Side-chain replacements in a minibinder against a Stentor coeruleus glutaredoxin domain-containing protein

The starting design was a 65-residue minibinder that lay with its sheet and N-terminal loop against a glutaredoxin domain-containing protein from Stentor coeruleus. All structures were computed, and every binding outcome is a prediction from those models rather than a measurement.

Target: MGICSHNKNQTLNPEVDDTNEKYDLSYDLKQGILVIFANSRCGKSEKACELLRSVNVMAKVIDINSSTSSSALKRALKEASGSSQSPYIFIAGKYYGGLNEVSTGVKDHSIQKLVNSKLESIGAKLT

Starting design: QFYYIDKDKIVGAELVKTVEEEDGTIYYLFRVRYKDGDEYKDAYMFANADDKDYIEDIEKIVEAQ

A model of the two together, with the target as the first chain:
Amino acid sequence: MGICSHNKNQTLNPEVDDTNEKYDLSYDLKQGILVIFANSRCGKSEKACELLRSVNVMAKVIDINSSTSSSALKRALKEASGSSQSPYIFIAGKYYGGLNEVSTGVKDHSIQKLVNSKLESIGAKLT
Amino acid sequence: QFYYIDKDKIVGAELVKTVEEEDGTIYYLFRVRYKDGDEYKDAYMFANADDKDYIEDIEKIVEAQ
Repeated sequence: MGICSHNKNQTLNPEVDDTNEKYDLSYDLKQGILVIFANSRCGKSEKACELLRSVNVMAKVIDINSSTSSSALKRALKEASGSSQSPYIFIAGKYYGGLNEVSTGVKDHSIQKLVNSKLESIGAKLT
Repeated sequence: QFYYIDKDKIVGAELVKTVEEEDGTIYYLFRVRYKDGDEYKDAYMFANADDKDYIEDIEKIVEAQ
């Protein structure tokens, strides 16, 4: 298993704007219930992904450094989280935390509860 | 962007439901079986209908069943 396994077909094609570009996280956050913005060279990102394997919904992982707008993305992530440190974990569109928060939330099942609550709200039941 | 589980590890998939959020976003909910080391495991995967490359890969697996 890779550190954070990812689609080998991911393209690097740029959509580039200037340094004044505002990055809208809402598009990425709509890509799944469990969305992780990760630095693929970051051990904390790897550990967070490993912990989240115990959650029965696949995490969508976005590599911060592969974005064509990575500076704007980093600014948006800092604004949303108050942190400059990867990883950034979002659950059901809301910032949850980084590695420390994930470690606690997996152990005490807070993350599993949030994921299940979102699934129930959209009419999906997990067994 | 990518999913945590490498698509090359997915050995089975079933479309469970199509879900529309209030803002018009459409998801496909798949139940996938994947190989994790020596074990087979099941998980749910939401795929946004706009993620066409990944949707096509999963649909191929569904149709091969």

The binder's third strand made backbone hydrogen bonds from Tyr44 to target Asn56 and Met58, while its Phe46 rested against target Ile33, Leu119 and Ile122. The N-terminal loop covered target Met58, Ala59 and Val61. Binder Glu21, Asp23, Asp36 and Asp51 formed salt bridges with target Lys118, Lys30, Arg53 and Lys60, respectively. Each trial made replacements in the working design, the best binder up to that point, and was compared with it.

Trial 1. Replacing aspartate 6 with glutamate and phenylalanine 46 with leucine gave a design predicted to bind more tightly. Glu6 formed a salt bridge with target Arg53, plausibly through its longer reach. Leu46 kept target Ile33 but lost Leu119 and Ile122, and the pose shifted, bringing binder Ile5 against target Cys49 and Val61. Neither replacement could be credited alone, and both were carried forward.

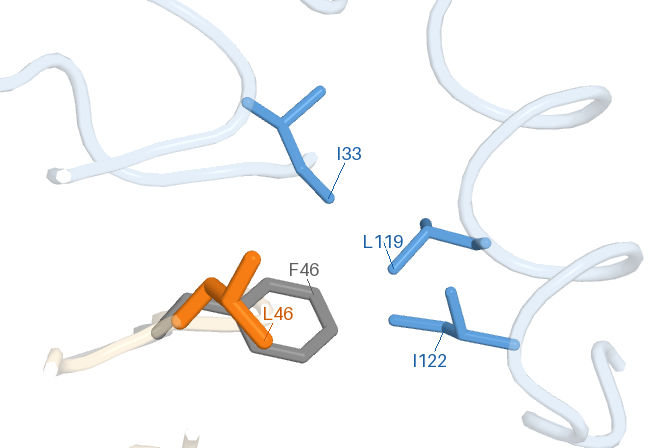
Phenylalanine 46 to leucine beside target Ile33, Leu119 and Ile122, with the old side chain gray, the new one orange and target residues blue. Only one of the repeated predictions is pictured each time, with dashes for its possible hydrogen bonds; only those that persist from model to model count as bonds in the text.

Trial 2. The combination of phenylalanine 2 to leucine, alanine 43 to serine and tyrosine 44 to serine was inferior by the score. The variant could not be placed reliably. Phe2 had touched target Tyr27, Gln31, Lys60 and Ile62, Ala43 had met target Asn56 and Val57, and Tyr44 had covered target Leu119, Ala124 and Leu126. Removing two rings probably cost too much nonpolar surface.

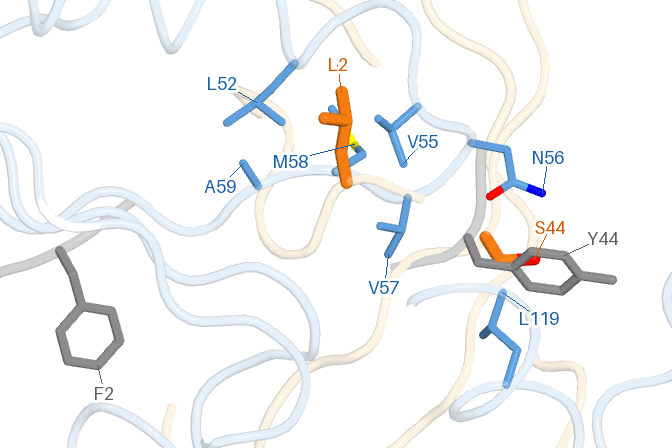
Tyrosine 44 to serine and phenylalanine 2 to leucine, laid onto the earlier pose near target Asn56, Met58 and Leu119.

Trial 3. Glutamate 21 to lysine, leucine 29 to phenylalanine and alanine 43 to leucine together weakened predicted binding. No dependable pose emerged. Lys21 put a positive charge where a salt bridge to target Lys118 had been. The larger residues may also have crowded target Ile122 and Ala124 (from position 29) or Asn56 and Val57 (from position 43).

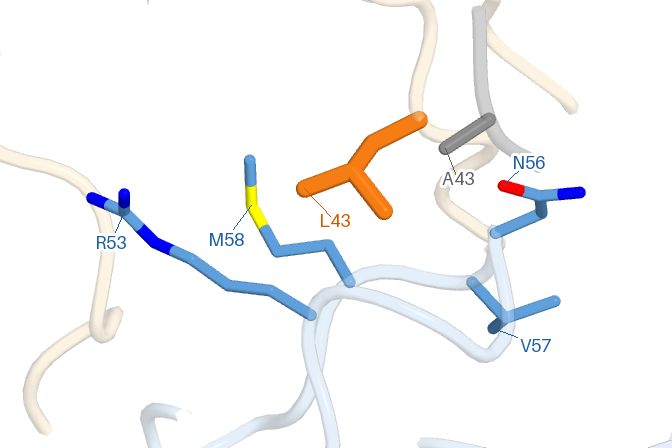
Alanine 43 to leucine near target Asn56, Val57 and Met58.

Trial 4. With phenylalanine 2 to leucine, aspartate 23 to lysine and leucine 46 to alanine, the binder was predicted to bind far more weakly. Its placement became uncertain. Likely costs were the reversed charge facing target Lys30 and the smaller side chains at target Ile33 and Ile62.

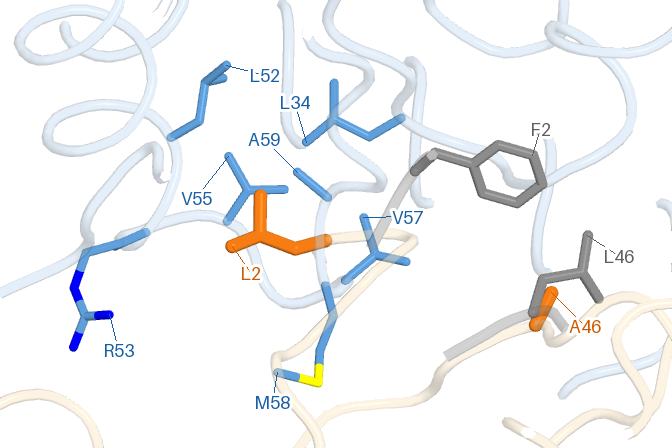
Phenylalanine 2 to leucine and leucine 46 to alanine, laid onto the earlier pose near target Val57, Met58 and Ala59.

Trial 5. Aspartate 36 to glutamate, tyrosine 44 to isoleucine and aspartate 51 to glutamate left the score about level. The longer acids preserved the salt bridges to target Arg53 and Lys60. Ile44 kept the backbone pairing and still met target Leu119 and Leu126, suggesting that this position needed no ring. The working design stayed as it was.

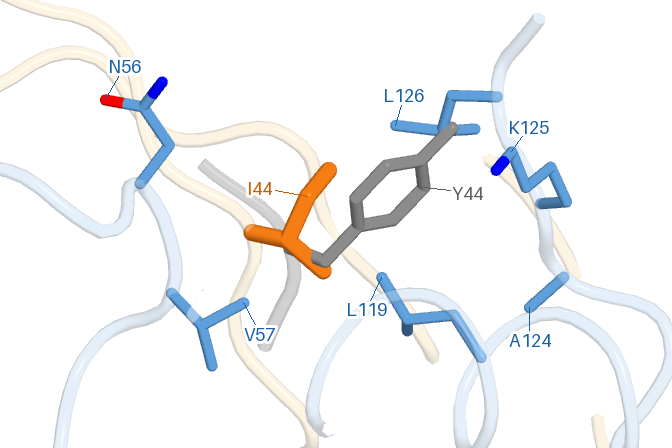
Tyrosine 44 to isoleucine beside target Asn56, Leu119 and Leu126.

Trial 6. Predicted binding changed little after phenylalanine 2 to tryptophan, glutamate 6 to tryptophan and aspartate 23 to glutamate. Trp2 occupied much the same patch as before, while Trp6 exchanged its predecessor's salt bridge for contact with target Arg53, Met58 and Ala59. Glu23 lost the bridge to target Lys30. Added surface may have offset the lost charge pairs, and none of the replacements was kept.

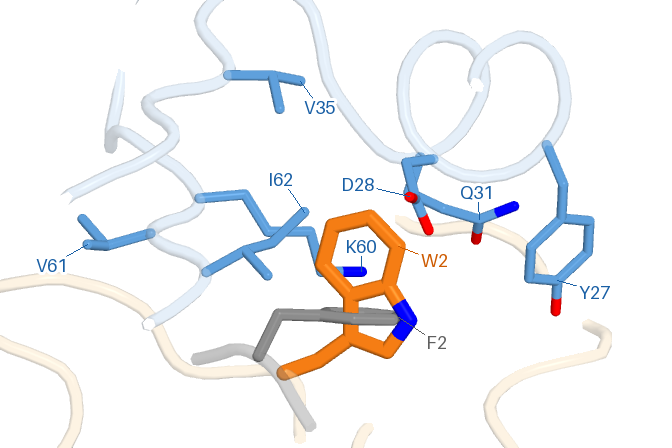
Phenylalanine 2 to tryptophan among target Asp28, Gln31, Lys60 and Ile62.

Trial 7. Isoleucine 5 to valine with leucine 46 to tryptophan was far inferior by the score. The model settled on no trustworthy arrangement. Valine offered less surface to target Cys49, Ala59 and Val61, and tryptophan may have been too large beside target Ile33, although phenylalanine had fitted there originally.

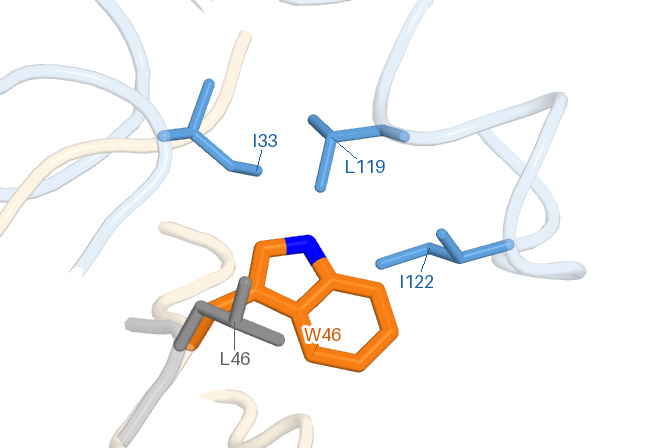
Leucine 46 to tryptophan, laid onto the earlier pose near target Ile33, Leu119 and Ile122.

Trial 8. Changing aspartate 23 to glycine and leucine 29 to lysine sharply weakened predicted binding. The pose was again unresolved. Glycine removed the partner of target Lys30, and lysine brought a charge to the nonpolar Ile122 and Ala124 of the target. Since trial 6 had tolerated losing that bridge, position 29 was the likelier cause.

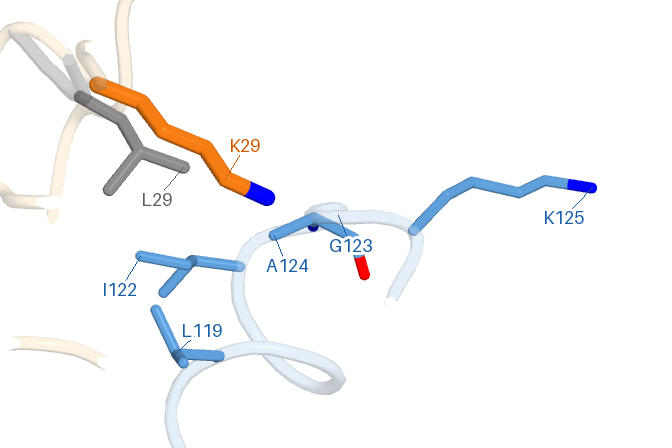
Leucine 29 to lysine, laid onto the earlier pose near target Ile122 and Ala124.

Trial 9. The variant carrying isoleucine 5 to glutamate and leucine 29 to tyrosine was predicted to bind much more weakly. It had no well-defined position on the target. An acid probably suited the nonpolar patch at target Cys49 and Val61 poorly, and tyrosine, like phenylalanine earlier, may have been too bulky beside target Ile122.

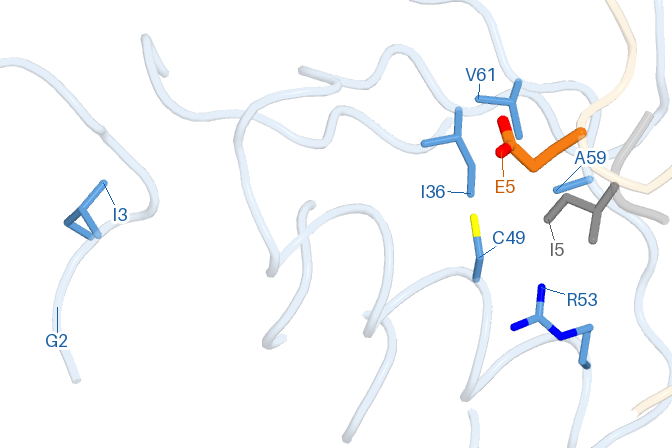
Isoleucine 5 to glutamate near target Cys49, Ala59 and Val61.

Trial 10. Phenylalanine 2 to tyrosine, tyrosine 4 to asparagine and asparagine 48 to histidine made the design far superior by the score. The N-terminal loop rearranged. Tyr4 had lain on target Lys60, whereas Asn4 hydrogen-bonded to the backbone of target Cys49 and Ala59, a role well suited to a small amide. The main chains of Tyr2 and Asn4 paired with target Val61 and Ala59, and binder Tyr3 and Ile5 reached target Met58. His48 retained contact with target Gln31. The new hydrogen bonds plausibly drove the gain, though no replacement was isolated. All three entered the working design.

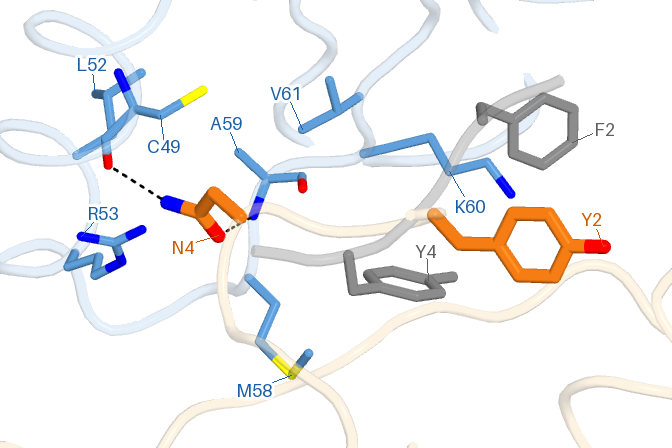
Tyrosine 4 to asparagine and phenylalanine 2 to tyrosine near target Cys49, Ala59 and Val61, with the old binder laid onto the new pose.

Trial 11. Tyrosine 3 to leucine with tyrosine 44 to phenylalanine gave much weaker predicted binding. Tyr3 had spread across target Met58, Ala59 and Lys60, but Leu3 only grazed Ala59 and Val61. Phe44 lost a hydrogen bond to the backbone of target Lys125 yet kept its strand pairing and nonpolar contacts, which pointed to position 3 as the larger loss.

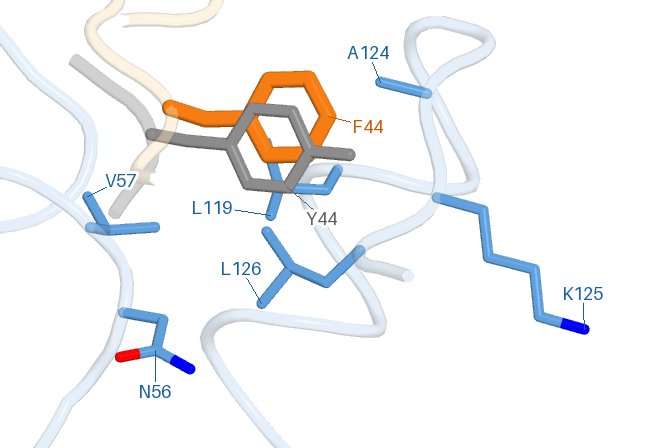
Tyrosine 44 to phenylalanine beside target Leu119, Ala124, Lys125 and Leu126.

Trial 12. Isoleucine 5 to tyrosine and tyrosine 44 to phenylalanine produced a roughly equivalent score. Tyr5 retained contact with target Arg53 and Met58 and added a hydrogen bond to the Arg53 backbone. Phe44 kept target Leu119 but lost Lys125 and Leu126. The pair was not adopted, but its tolerance strengthened the case against Leu3.

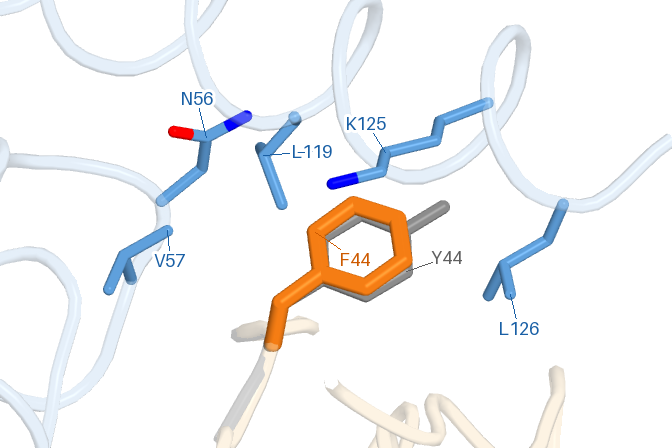
Tyrosine 44 to phenylalanine near target Asn56, Leu119 and Leu126.

Trial 13. Tyrosine 2 to glutamate and asparagine 4 to tyrosine yielded a far inferior design by the score. Glu2 gained a salt bridge with target Lys60 but sat near the like-charged Asp28. The loop lost its hydrogen bonds to target Cys49, Ala59 and Val61, and binder Tyr3 and Ile5 left target Met58. This largely undid the arrangement from trial 10, supporting its importance.

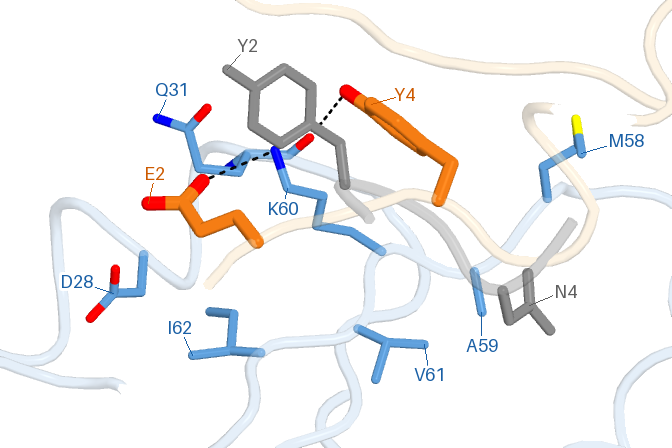
Asparagine 4 to tyrosine and tyrosine 2 to glutamate near target Asp28, Ala59 and Lys60, with the old binder laid onto the new pose.

Trial 14. After isoleucine 5 to tyrosine, lysine 9 to arginine and aspartate 51 to asparagine, the binder was predicted to bind more weakly. Arg9 lay against target Arg53, a potentially repulsive pairing, and Asn51 traded the bridge to target Lys60 for a hydrogen bond to Gln31. The pose shifted, moving Tyr5 onto target Val61 and breaking binder Tyr2's backbone pairing. As Tyr5 had been tolerated before, charge repulsion was a plausible trigger.

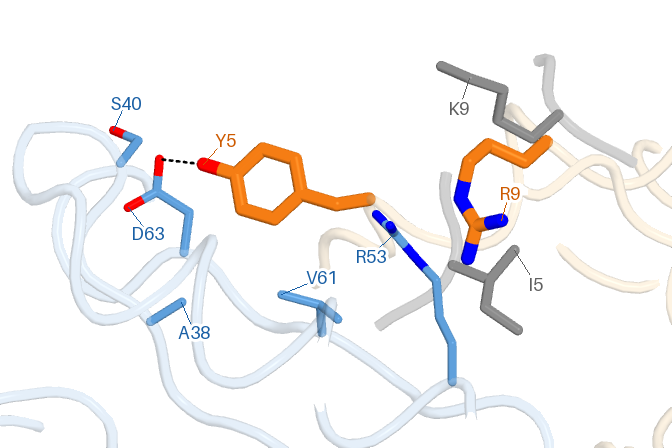
Isoleucine 5 to tyrosine and lysine 9 to arginine near target Arg53 and Val61, with the old binder laid onto the new pose.

Trial 15. The set of tyrosine 3 to leucine, threonine 18 to valine and tyrosine 44 to phenylalanine was markedly inferior by the score. Position 18 made no lasting contact in either form, and Phe44 stayed on target Leu119. Leu3 again hardly reached the target, and binder Asn4 lost its packing against target Cys49. New contacts with target Lys118 and Ile122 evidently did not compensate.

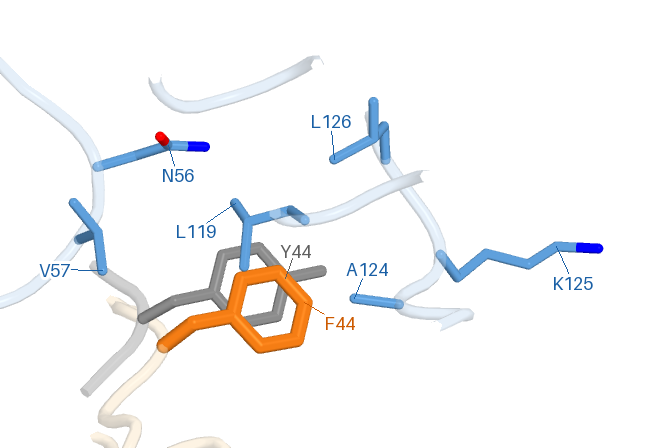
Tyrosine 44 to phenylalanine near target Val57, Leu119 and Lys125.

Trial 16. Predicted binding weakened with tyrosine 3 to leucine and histidine 48 to leucine. Leu48 touched target Tyr27 and Lys30 as well as Gln31, but Leu3 merely brushed target Met58 and Ala59, and binder Tyr2 lost its pairing with target Val61. The recurring pattern suggested that the Tyr3 ring helped seat the loop.

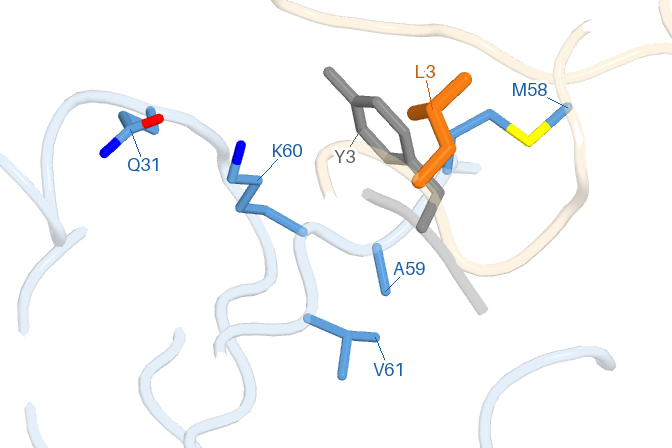
Tyrosine 3 to leucine beside target Met58, Ala59 and Lys60.

Trial 17. Tyrosine 44 to phenylalanine with aspartate 51 to asparagine was superior by the score. Phe44 kept its backbone pairing and target Leu119, while Asn51 hydrogen-bonded to target Gln31 instead of bridging to Lys60. Binder Val19, Glu21 and His48 gained contacts with target Ile122, Lys118 and Lys30, respectively. Both replacements had appeared in inferior variants, so their value seemed to depend on context. Both were carried forward.

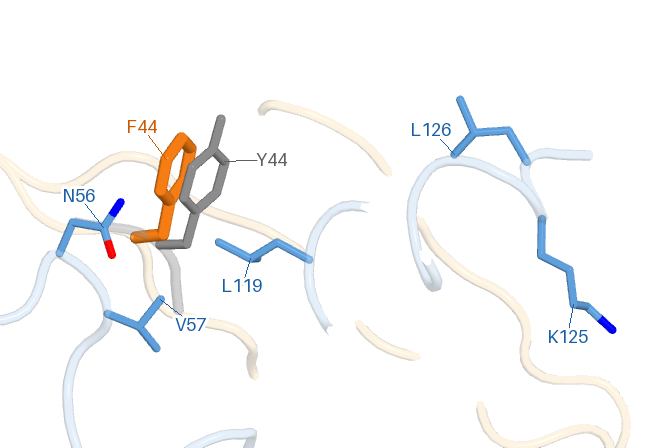
Tyrosine 44 to phenylalanine beside target Asn56, Val57 and Leu119.

Trial 18. Replacing tyrosine 40 with valine and tyrosine 54 with methionine gave weaker predicted binding. Position 40 had no persistent target contact, and helical position 54 only skimmed the target, at Met58 before and Lys60 after. These contacts did not explain the result. The effect may have been indirect, since binder Leu46, His48 and Asp50 lost contacts with target Ile33, Lys30 and Tyr27.

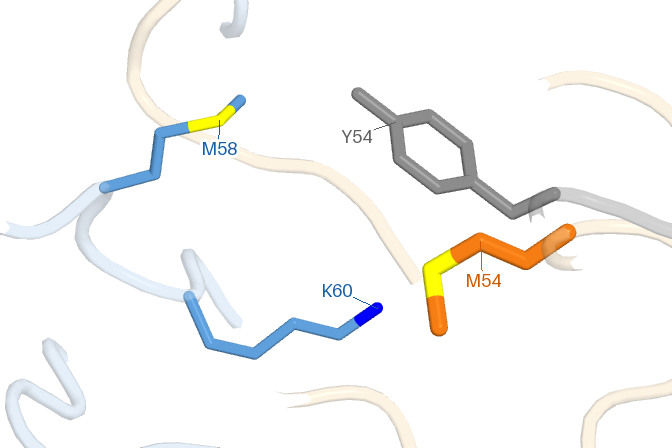
Tyrosine 54 to methionine near target Met58 and Lys60.

Trial 19. Lysine 17 to tyrosine, methionine 45 to histidine and histidine 48 to glutamine left the binder far inferior by the score. No reliable complex was obtained. Lys17 had scarcely met the target, whereas Met45 had lain against target Met58 and His48 against target Lys30 and Gln31. A polar ring in place of the flexible, nonpolar methionine was one plausible cause.

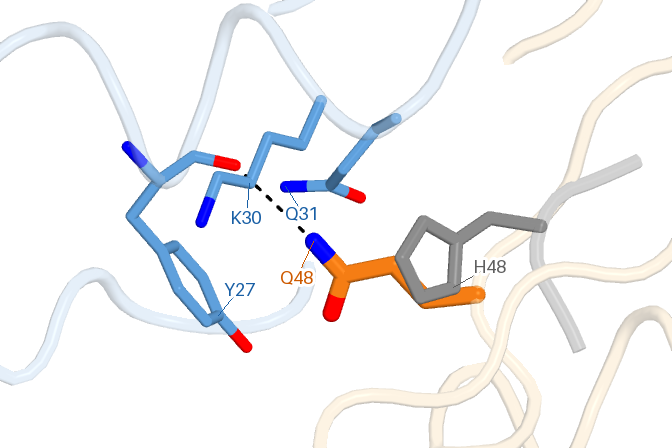
Histidine 48 to glutamine near target Tyr27, Lys30 and Gln31.

The best design overall came from trial 17 and carried Tyr2, Asn4, Glu6, Phe44, Leu46, His48 and Asn51 as replacements. It was predicted to bind far more tightly than the starting design, with a confidently modelled interface.

Final design: QYYNIEKDKIVGAELVKTVEEEDGTIYYLFRVRYKDGDEYKDAFMLAHADNKDYIEDIEKIVEAQ

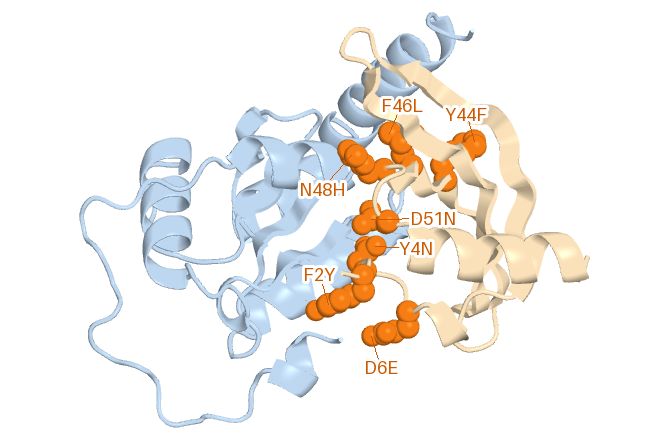
The final complex, with the target pale blue, the binder pale orange and side chains differing from the start shown as orange spheres.

The predictions favored a binder that engaged the target's exposed backbone in two places: Ala59 and Val61 through binder positions 4 and 2, and Asn56 and Met58 through position 44. The preferred loop had an aromatic residue at 2, tyrosine at 3 and a small amide at 4, with isoleucine or tyrosine at 5. Nonpolar side chains suited the center, with binder Val32 and Met45 on target Met58, Leu46 on Ile33, Val19 on Ile122, and a large hydrophobic residue at 44 on Leu119. At the rim, the models favored acids at binder positions 21 and 23, facing target Lys118 and Lys30, and His48 and Asn51 near target Gln31.

Because replacements always came in groups, the cautions were inferences. The predictions disfavored leucine at binder position 3, rings or charge at 29, very small or very large residues at 46, and serine at 44. They also argued against an acid near target Asp28 and against added positive charge facing target Lys30, Arg53 or Lys118.